# Designing a minibinder for an anti-sigma factor antagonist

The target is an anti-sigma factor antagonist from Alphaproteobacteria.

Target sequence: MNHNKRFSMKYAIDSTPEKIYITIEGRLTYTDYNTFNYITNAIGEYDNQQCVIDLAEVDFIDSAGLGMLLLARDKVSKNKGQIIIKSPQGQVNKMLELSKFDTIFLIER

Starting binder: GMTIEEAIERLREIALEELKKGPLSEDDYNDIAIEVRFEYLASNPDATSEDIFELFYGMEETAAEIEAAQ

A model of the two together, with the target as the first chain:
Amino acid sequence: MNHNKRFSMKYAIDSTPEKIYITIEGRLTYTDYNTFNYITNAIGEYDNQQCVIDLAEVDFIDSAGLGMLLLARDKVSKNKGQIIIKSPQGQVNKMLELSKFDTIFLIER
Amino acid sequence: GMTIEEAIERLREIALEELKKGPLSEDDYNDIAIEVRFEYLASNPDATSEDIFELFYGMEETAAEIEAAQ
Repeated sequence: MNHNKRFSMKYAIDSTPEKIYITIEGRLTYTDYNTFNYITNAIGEYDNQQCVIDLAEVDFIDSAGLGMLLLARDKVSKNKGQIIIKSPQGQVNKMLELSKFDTIFLIER
Repeated sequence: GMTIEEAIERLREIALEELKKGPLSEDDYNDIAIEVRFEYLASNPDATSEDIFELFYGMEETAAEIEAAQ
């Protein structure tokens, strides 16, 4: 059916050499991988950059979405930066806790 | 250790077997997927983030396939 009517996760990126702030809206699932690649491509332009991924407007994440956060963390770490997951809500917060991601990410609530 | 292809096939096998008993709820599927994920990770202590993402992506694709079959 009409799967391609531009329904993708929405995001915004605000980047300086010191900080990249990424806002995600809607859902973060396995179908969003191609769109998420634009985010990971923006990460790593600068060394020692802090990366914030703001999940306040995300209402659903699946396990592939969690995997995408791991990929982002690895890319930030390769450039000696730090990643912060900010404001996970509802199901997203539950998913992070159930998967023990709260032990491997710095989560700012 | 267990390959990602083997893990996905194992997940599919278990899920299809459970479907013979009746509809498979999202919670039931997630329980199976978590168990298979544990088996994969126990068998692959050096799994990279790329490996884990590939596993999770494949599991979500499989979930969609199983959902369509119900």

All structures and binding outcomes here are computed predictions, and none has been measured in an assay.

## Helix 3 of the binder

The first candidate is F53L. Binder F53 lies against target Y33, G67, M68 and L71. Relative to the starting design, our current lead, the replacement is predicted to reduce binding sharply. No reliable bound arrangement emerges. Glycine has no side chain, so G67 probably leaves a hollow that a flat ring covers better than leucine can.

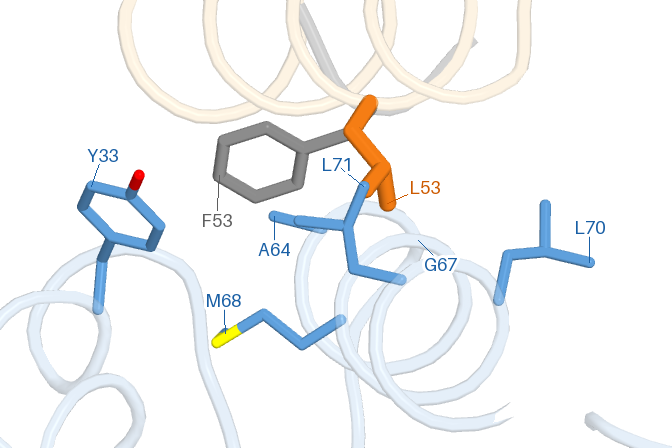
F53L laid onto the earlier pose near target Y33, G67, M68 and L71, with the old side chain gray, the new one orange and target residues blue. Throughout, dashed lines are the polar contacts of just the one model drawn; the description keeps to bonds found in a majority of the models.

Consider F53H, at the same patch, which tends to worsen modelled binding severely. Again the binder has no convincing placement. Histidine keeps a ring, but a smaller, polar one that presumably suits these greasy surroundings poorly.

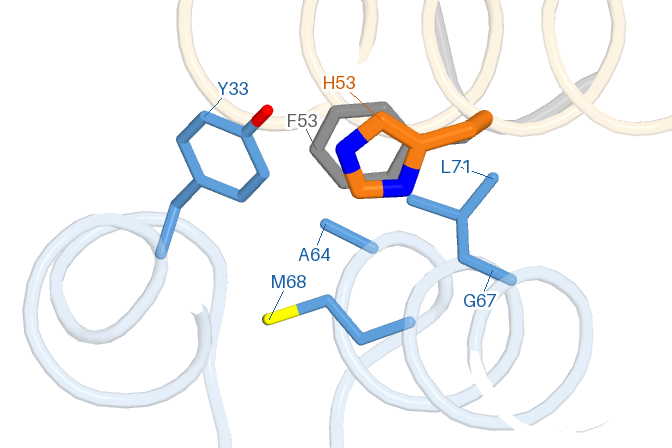
F53H laid onto the earlier pose beside target Y33, G67, M68 and L71.

E60A removes a glutamate that touches target Y30, hydrogen-bonds to the side chain and backbone of target S63, and presses against the like-charged target D62. Affinity is estimated to be far higher than the current lead's. The alanine sits against target Y30 and A64. Binder S49 and E50 lose their packing, but helix 2 gains contacts: E26 with target R27 and F60, and N30 with the backbone of target I61. Relieving the repulsion and bulk probably lets the binder settle differently, outweighing the lost hydrogen bonds. This becomes the current lead.

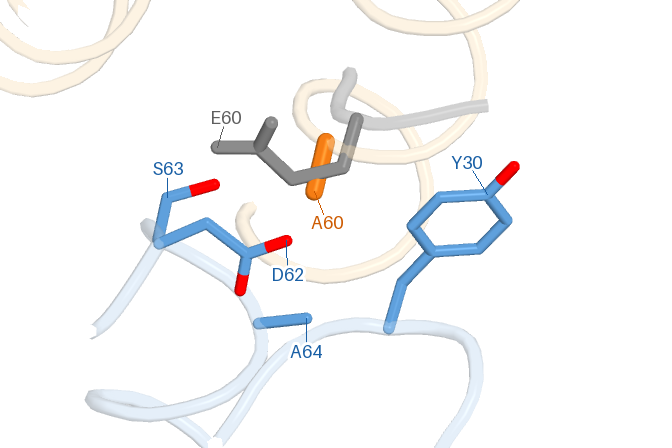
E60A with target Y30, D62, S63 and A64.

D51Q neutralizes an aspartate that has no stable contact with the target. Carrying it, the binder is essentially unchanged in predicted binding. Glutamine finds no partner either, and the current lead stays.

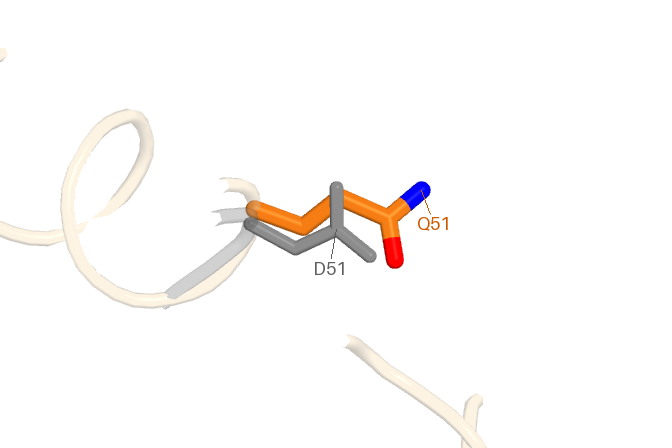
D51Q, with no target residue near enough to draw.

F53L returns on the E60A background, where the ring still meets target Y33, G67, M68 and L71. Its computed effect is a large loss of binding. The pose is again uncertain, so removing the repulsion does not appear to make the ring dispensable.

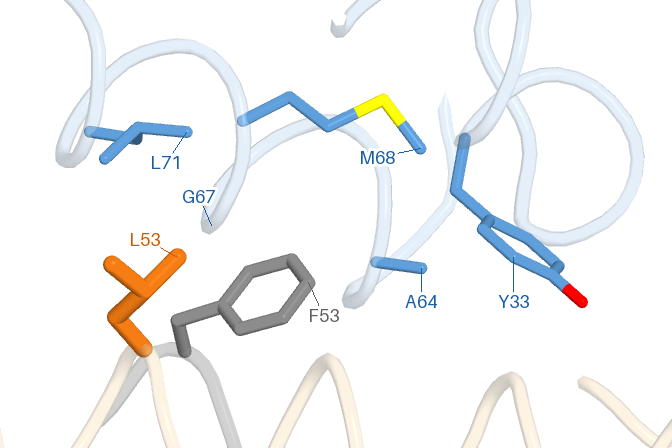
F53L near target Y33, G67, M68 and L71.

## Around the target's loops and Y30

Take E26S, which shortens the glutamate that forms a salt bridge with target R27 and rests on target F60. It is predicted to weaken binding greatly. Serine still touches F60, but the bridge is gone, and that is the likely cost.

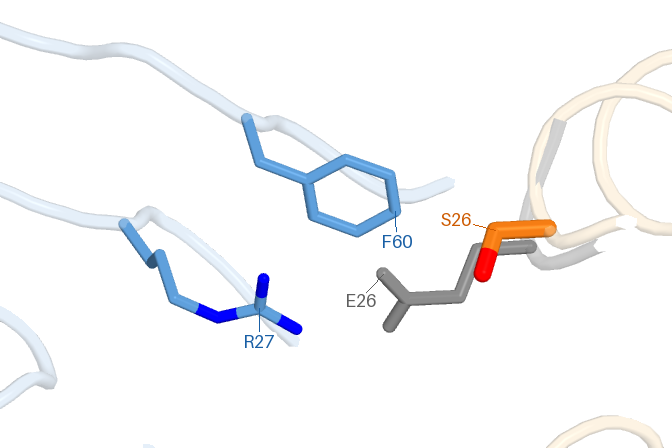
E26S with target R27 and F60.

A64G strips the methyl group that binder A64 places against target Y30. The estimated affinity falls far below the current lead's. Glycine makes no lasting contact, and hydrogen bonds from binder N30 to target I61 and from the backbone of binder F56 to target S63 disappear. Both the missing methyl and a floppier helix could contribute.

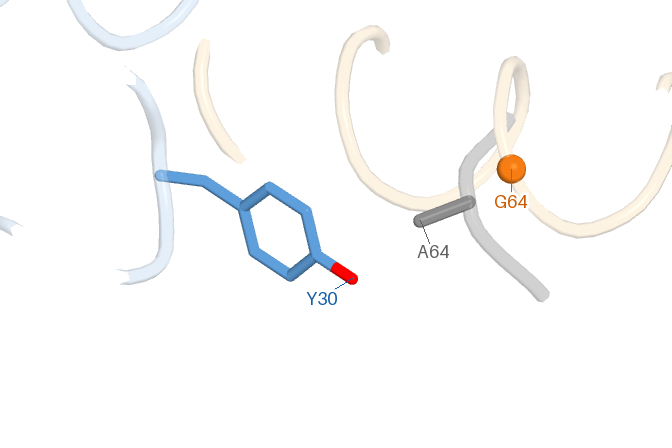
A64G beside target Y30.

N30M replaces an asparagine that hydrogen-bonds to the target's I61 backbone and touches its D62 and M95. With it, the binder is heavily impaired in modelled binding. Methionine keeps only M95, while binder I34 loses that same residue and binder F38 leaves target S99 and K100. The amide seems to hold helix 2 in register through a bond that methionine cannot replace.

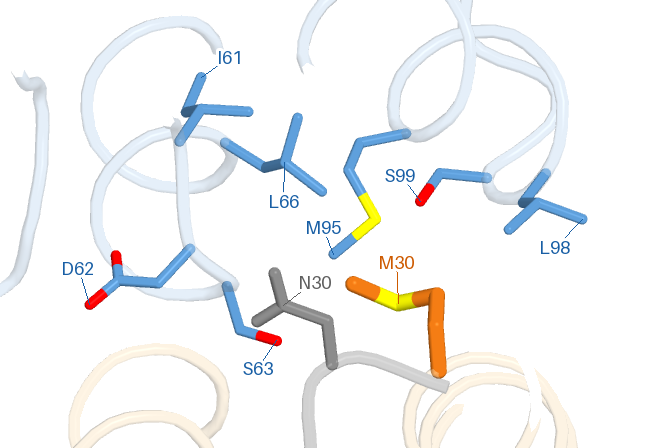
N30M among target I61, D62, M95, L98 and S99.

E26R reverses the charge of the residue that pairs with target R27 and touches target F60. The predicted result is much weaker binding. Arginine keeps F60 but not the bridge, and despite some new contacts elsewhere, binder N30 loses its bond to target I61. Together with serine, this suggests that the negative charge matters, since touching F60 is not enough.

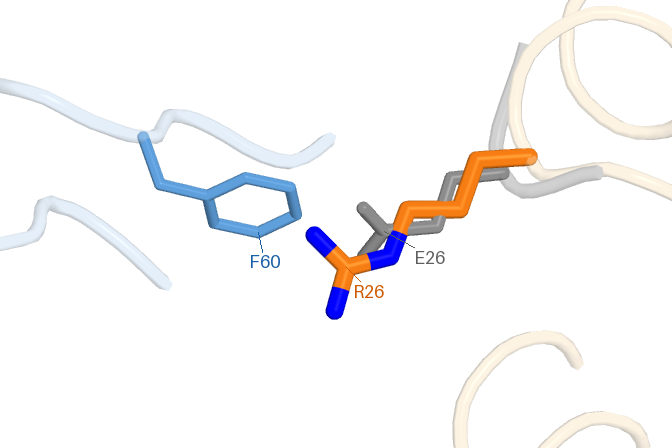
E26R near target F60, with the old binder laid onto the new pose.

## Facing the target's G67 and L70

Consider F53Y, which adds a hydroxyl to the ring lying on target Y33, G67, M68 and L71. Computed binding worsens markedly. Tyrosine keeps those neighbours, but binder E26, N30 and I34 lose their holds on target R27, I61 and M95, respectively. Accommodating the hydroxyl may nudge the binder enough to loosen helix 2.

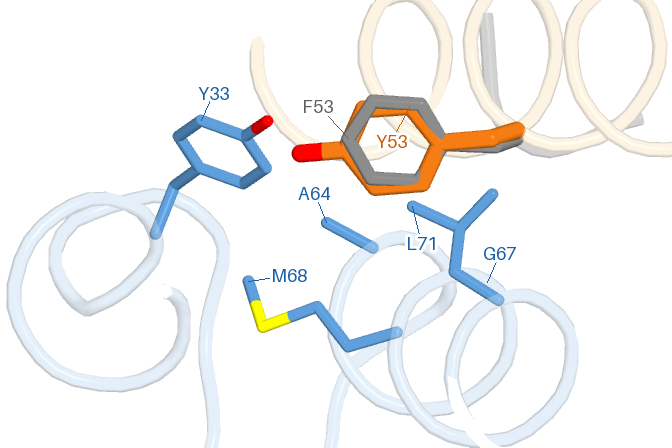
F53Y against target Y33, G67, M68 and L71.

I52L moves the branch point of a side chain that touches target L70. Affinity is estimated to be much lower than the current lead's. Leucine still reaches L70, now joined by binder F56, but the hydrogen bonds to target I61 and S63 are lost. The local contacts do not explain so large a drop.

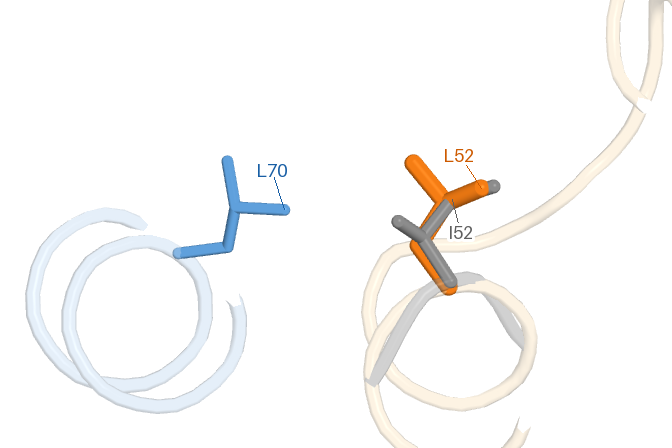
I52L beside target L70.

## Helix 2 beside the target's L98 and S99

R37M replaces an arginine that hydrogen-bonds to the backbone of target S99. The binder carrying it is improved in predicted binding. Methionine lies against S99, binder I34 now reaches that residue too, and binder S49 and F56 gain target L70 and F101, respectively. An uncharged, flexible side chain probably allows snugger packing at this partly hydrophobic edge. The current lead now carries E60A and R37M.

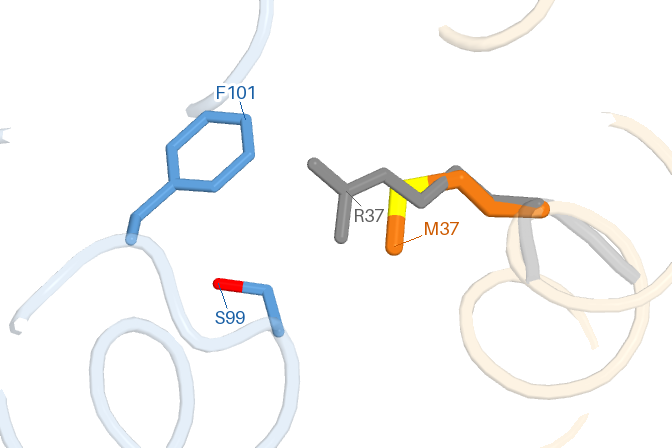
R37M with target S99 and F101.

D31F puts a ring in place of an aspartate that only grazes target L98. It does essentially nothing to modelled binding. Phenylalanine meets target K94 and L98, and binder D27 gains a hydrogen bond to target Q91, but contacts at this rim apparently bring little net benefit. The replacement is not kept.

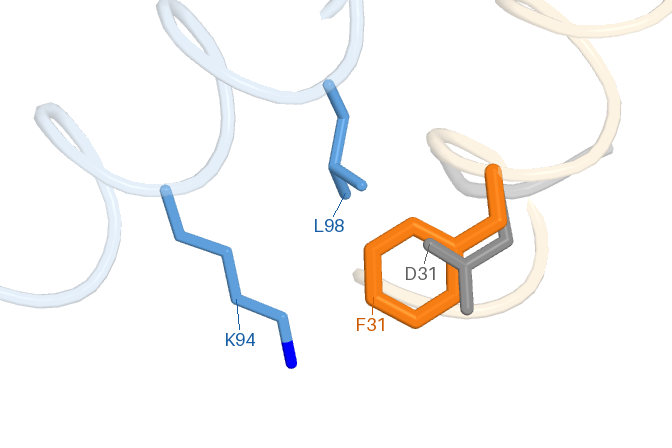
D31F beside target K94 and L98.

## The aromatic stretch of helix 3

Take F53W, which enlarges the ring on target Y33, G67, M68 and L71. It is expected to weaken binding severely. Tryptophan keeps those contacts and adds target A64, which binder Y57 loses. The larger ring probably crowds a site already well filled.

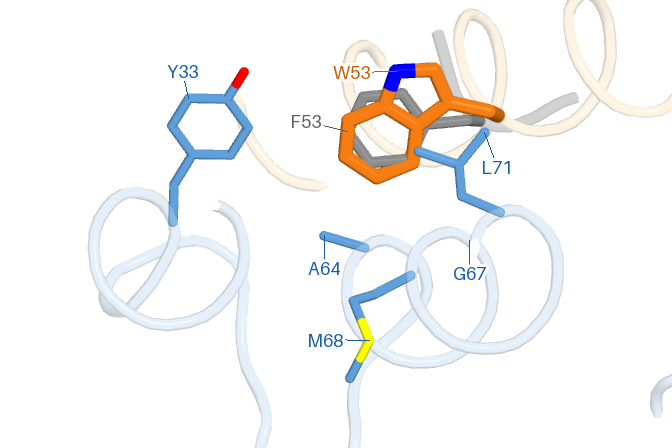
F53W against target Y33, A64, G67, M68 and L71.

D51Q is now tried with R37M present, the aspartate still lacking a steady partner on the target. The estimated affinity is close to the current lead's. Binder F56 picks up target G67, but glutamine stays uninvolved, as befits an exposed position. The current lead is retained.

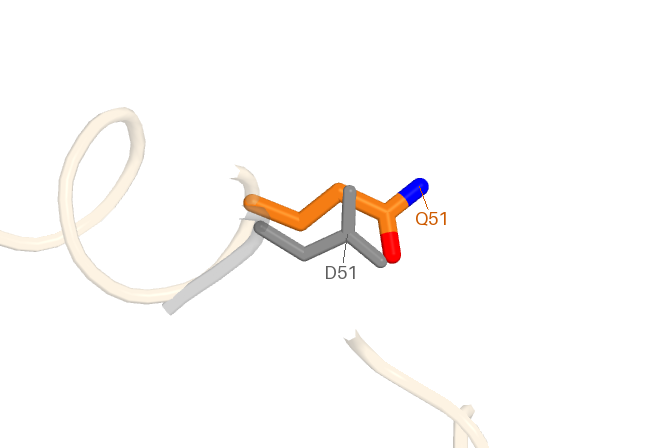
D51Q, with no target residue within drawing range.

Y57I removes a ring that touches target Y30, Y33 and A64. With this replacement, the binder is impaired in computed binding. Isoleucine keeps Y33 and A64 but misses Y30. Binder A64 also loses target Y30, although binder E61 gains a hydrogen bond to it. Tyrosine's reach probably helps it bridge the target's two tyrosines.

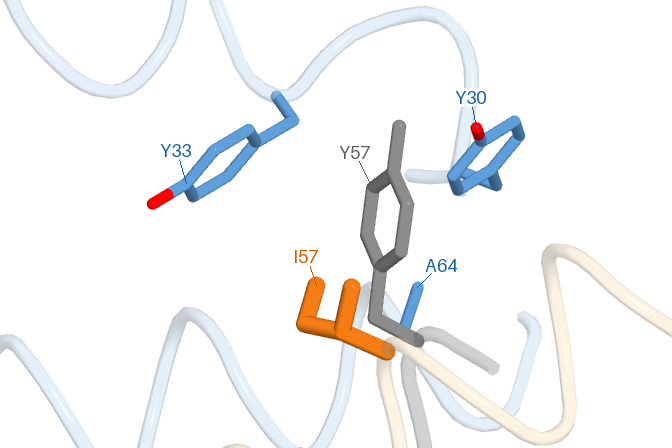
Y57I with target Y30, Y33 and A64.

F53I sets a branched aliphatic side chain where the ring meets target Y33, G67, M68 and L71. The predicted effect is a steep reduction in binding. As with leucine, no dependable pose results, suggesting that hydrophobicity without the right shape is insufficient.

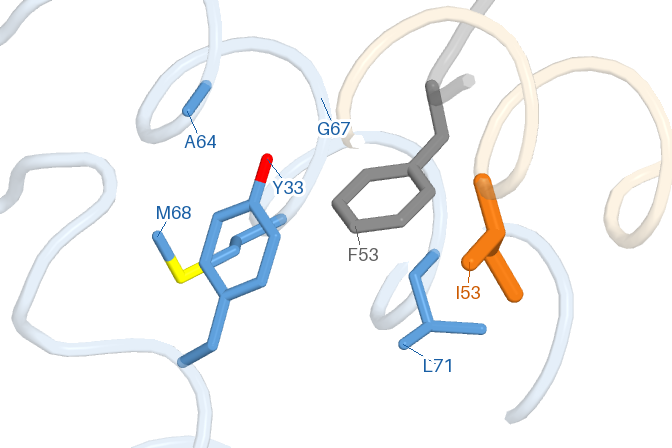
F53I near target Y33, G67, M68 and L71.

## Helix 2 along the target's M95

Consider D27W, at an aspartate that just brushes target F60 and Q91. It leaves modelled binding about where it was. Tryptophan spreads over target F60, Q91, V92 and M95, while binder N30 loses its packing against target D62. Gains and losses may cancel, and the replacement is not carried forward.

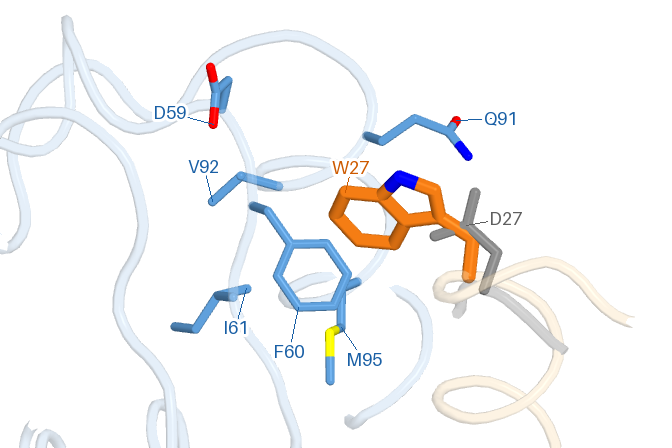
D27W among target F60, Q91, V92 and M95.

I34K puts a charge in place of an isoleucine nestled against target M95, L98 and S99. Affinity is estimated to be far below the current lead's. No trustworthy complex is obtained, probably because this largely nonpolar patch cannot compensate a buried lysine.

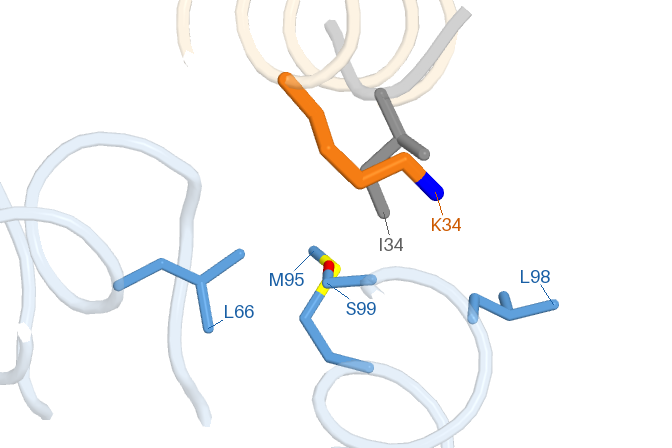
I34K near target L66, M95, L98 and S99.

## What the target wants

The best design carries E60A and R37M, and is predicted to bind far better than the start, with a confidently modelled interface.

Final binder: GMTIEEAIERLREIALEELKKGPLSEDDYNDIAIEVMFEYLASNPDATSEDIFELFYGMAETAAEIEAAQ

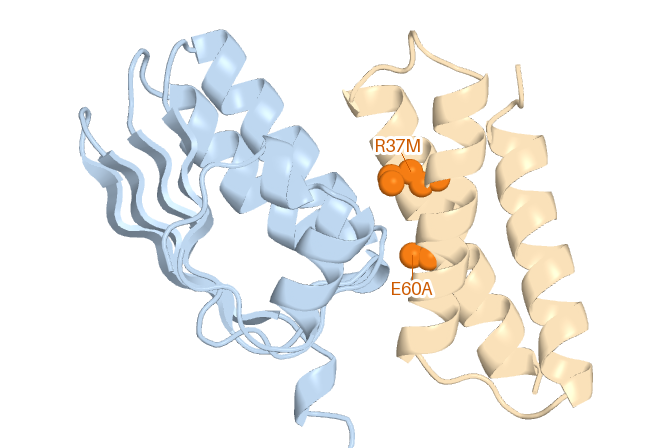
The final complex, with the target pale blue, the binder pale orange and side chains that differ from the start as orange spheres.

On binder helix 3, the predictions favor phenylalanine at 53 over target G67 and its neighbours; the smaller, larger and more polar alternatives tried all fare much worse. They also favor isoleucine at 52 against target L70, tyrosine at 57 across target Y30 and Y33, and alanine at 60 and 64 against target Y30. Glutamate at binder 60, beside target D62, and glycine at binder 64 are best avoided.

On helix 2, they favor glutamate at 26 for target R27, asparagine at 30 for the target's I61 backbone, and nonpolar side chains at 34 and 37, free of positive charge, along target M95, L98 and S99. Binder positions 27, 31 and 51 tolerate the replacements tried, but extra aromatic surface at the rim brings no predicted gain. Overall, the predictions reward closely fitted hydrophobic side chains flanked by well-placed polar anchors.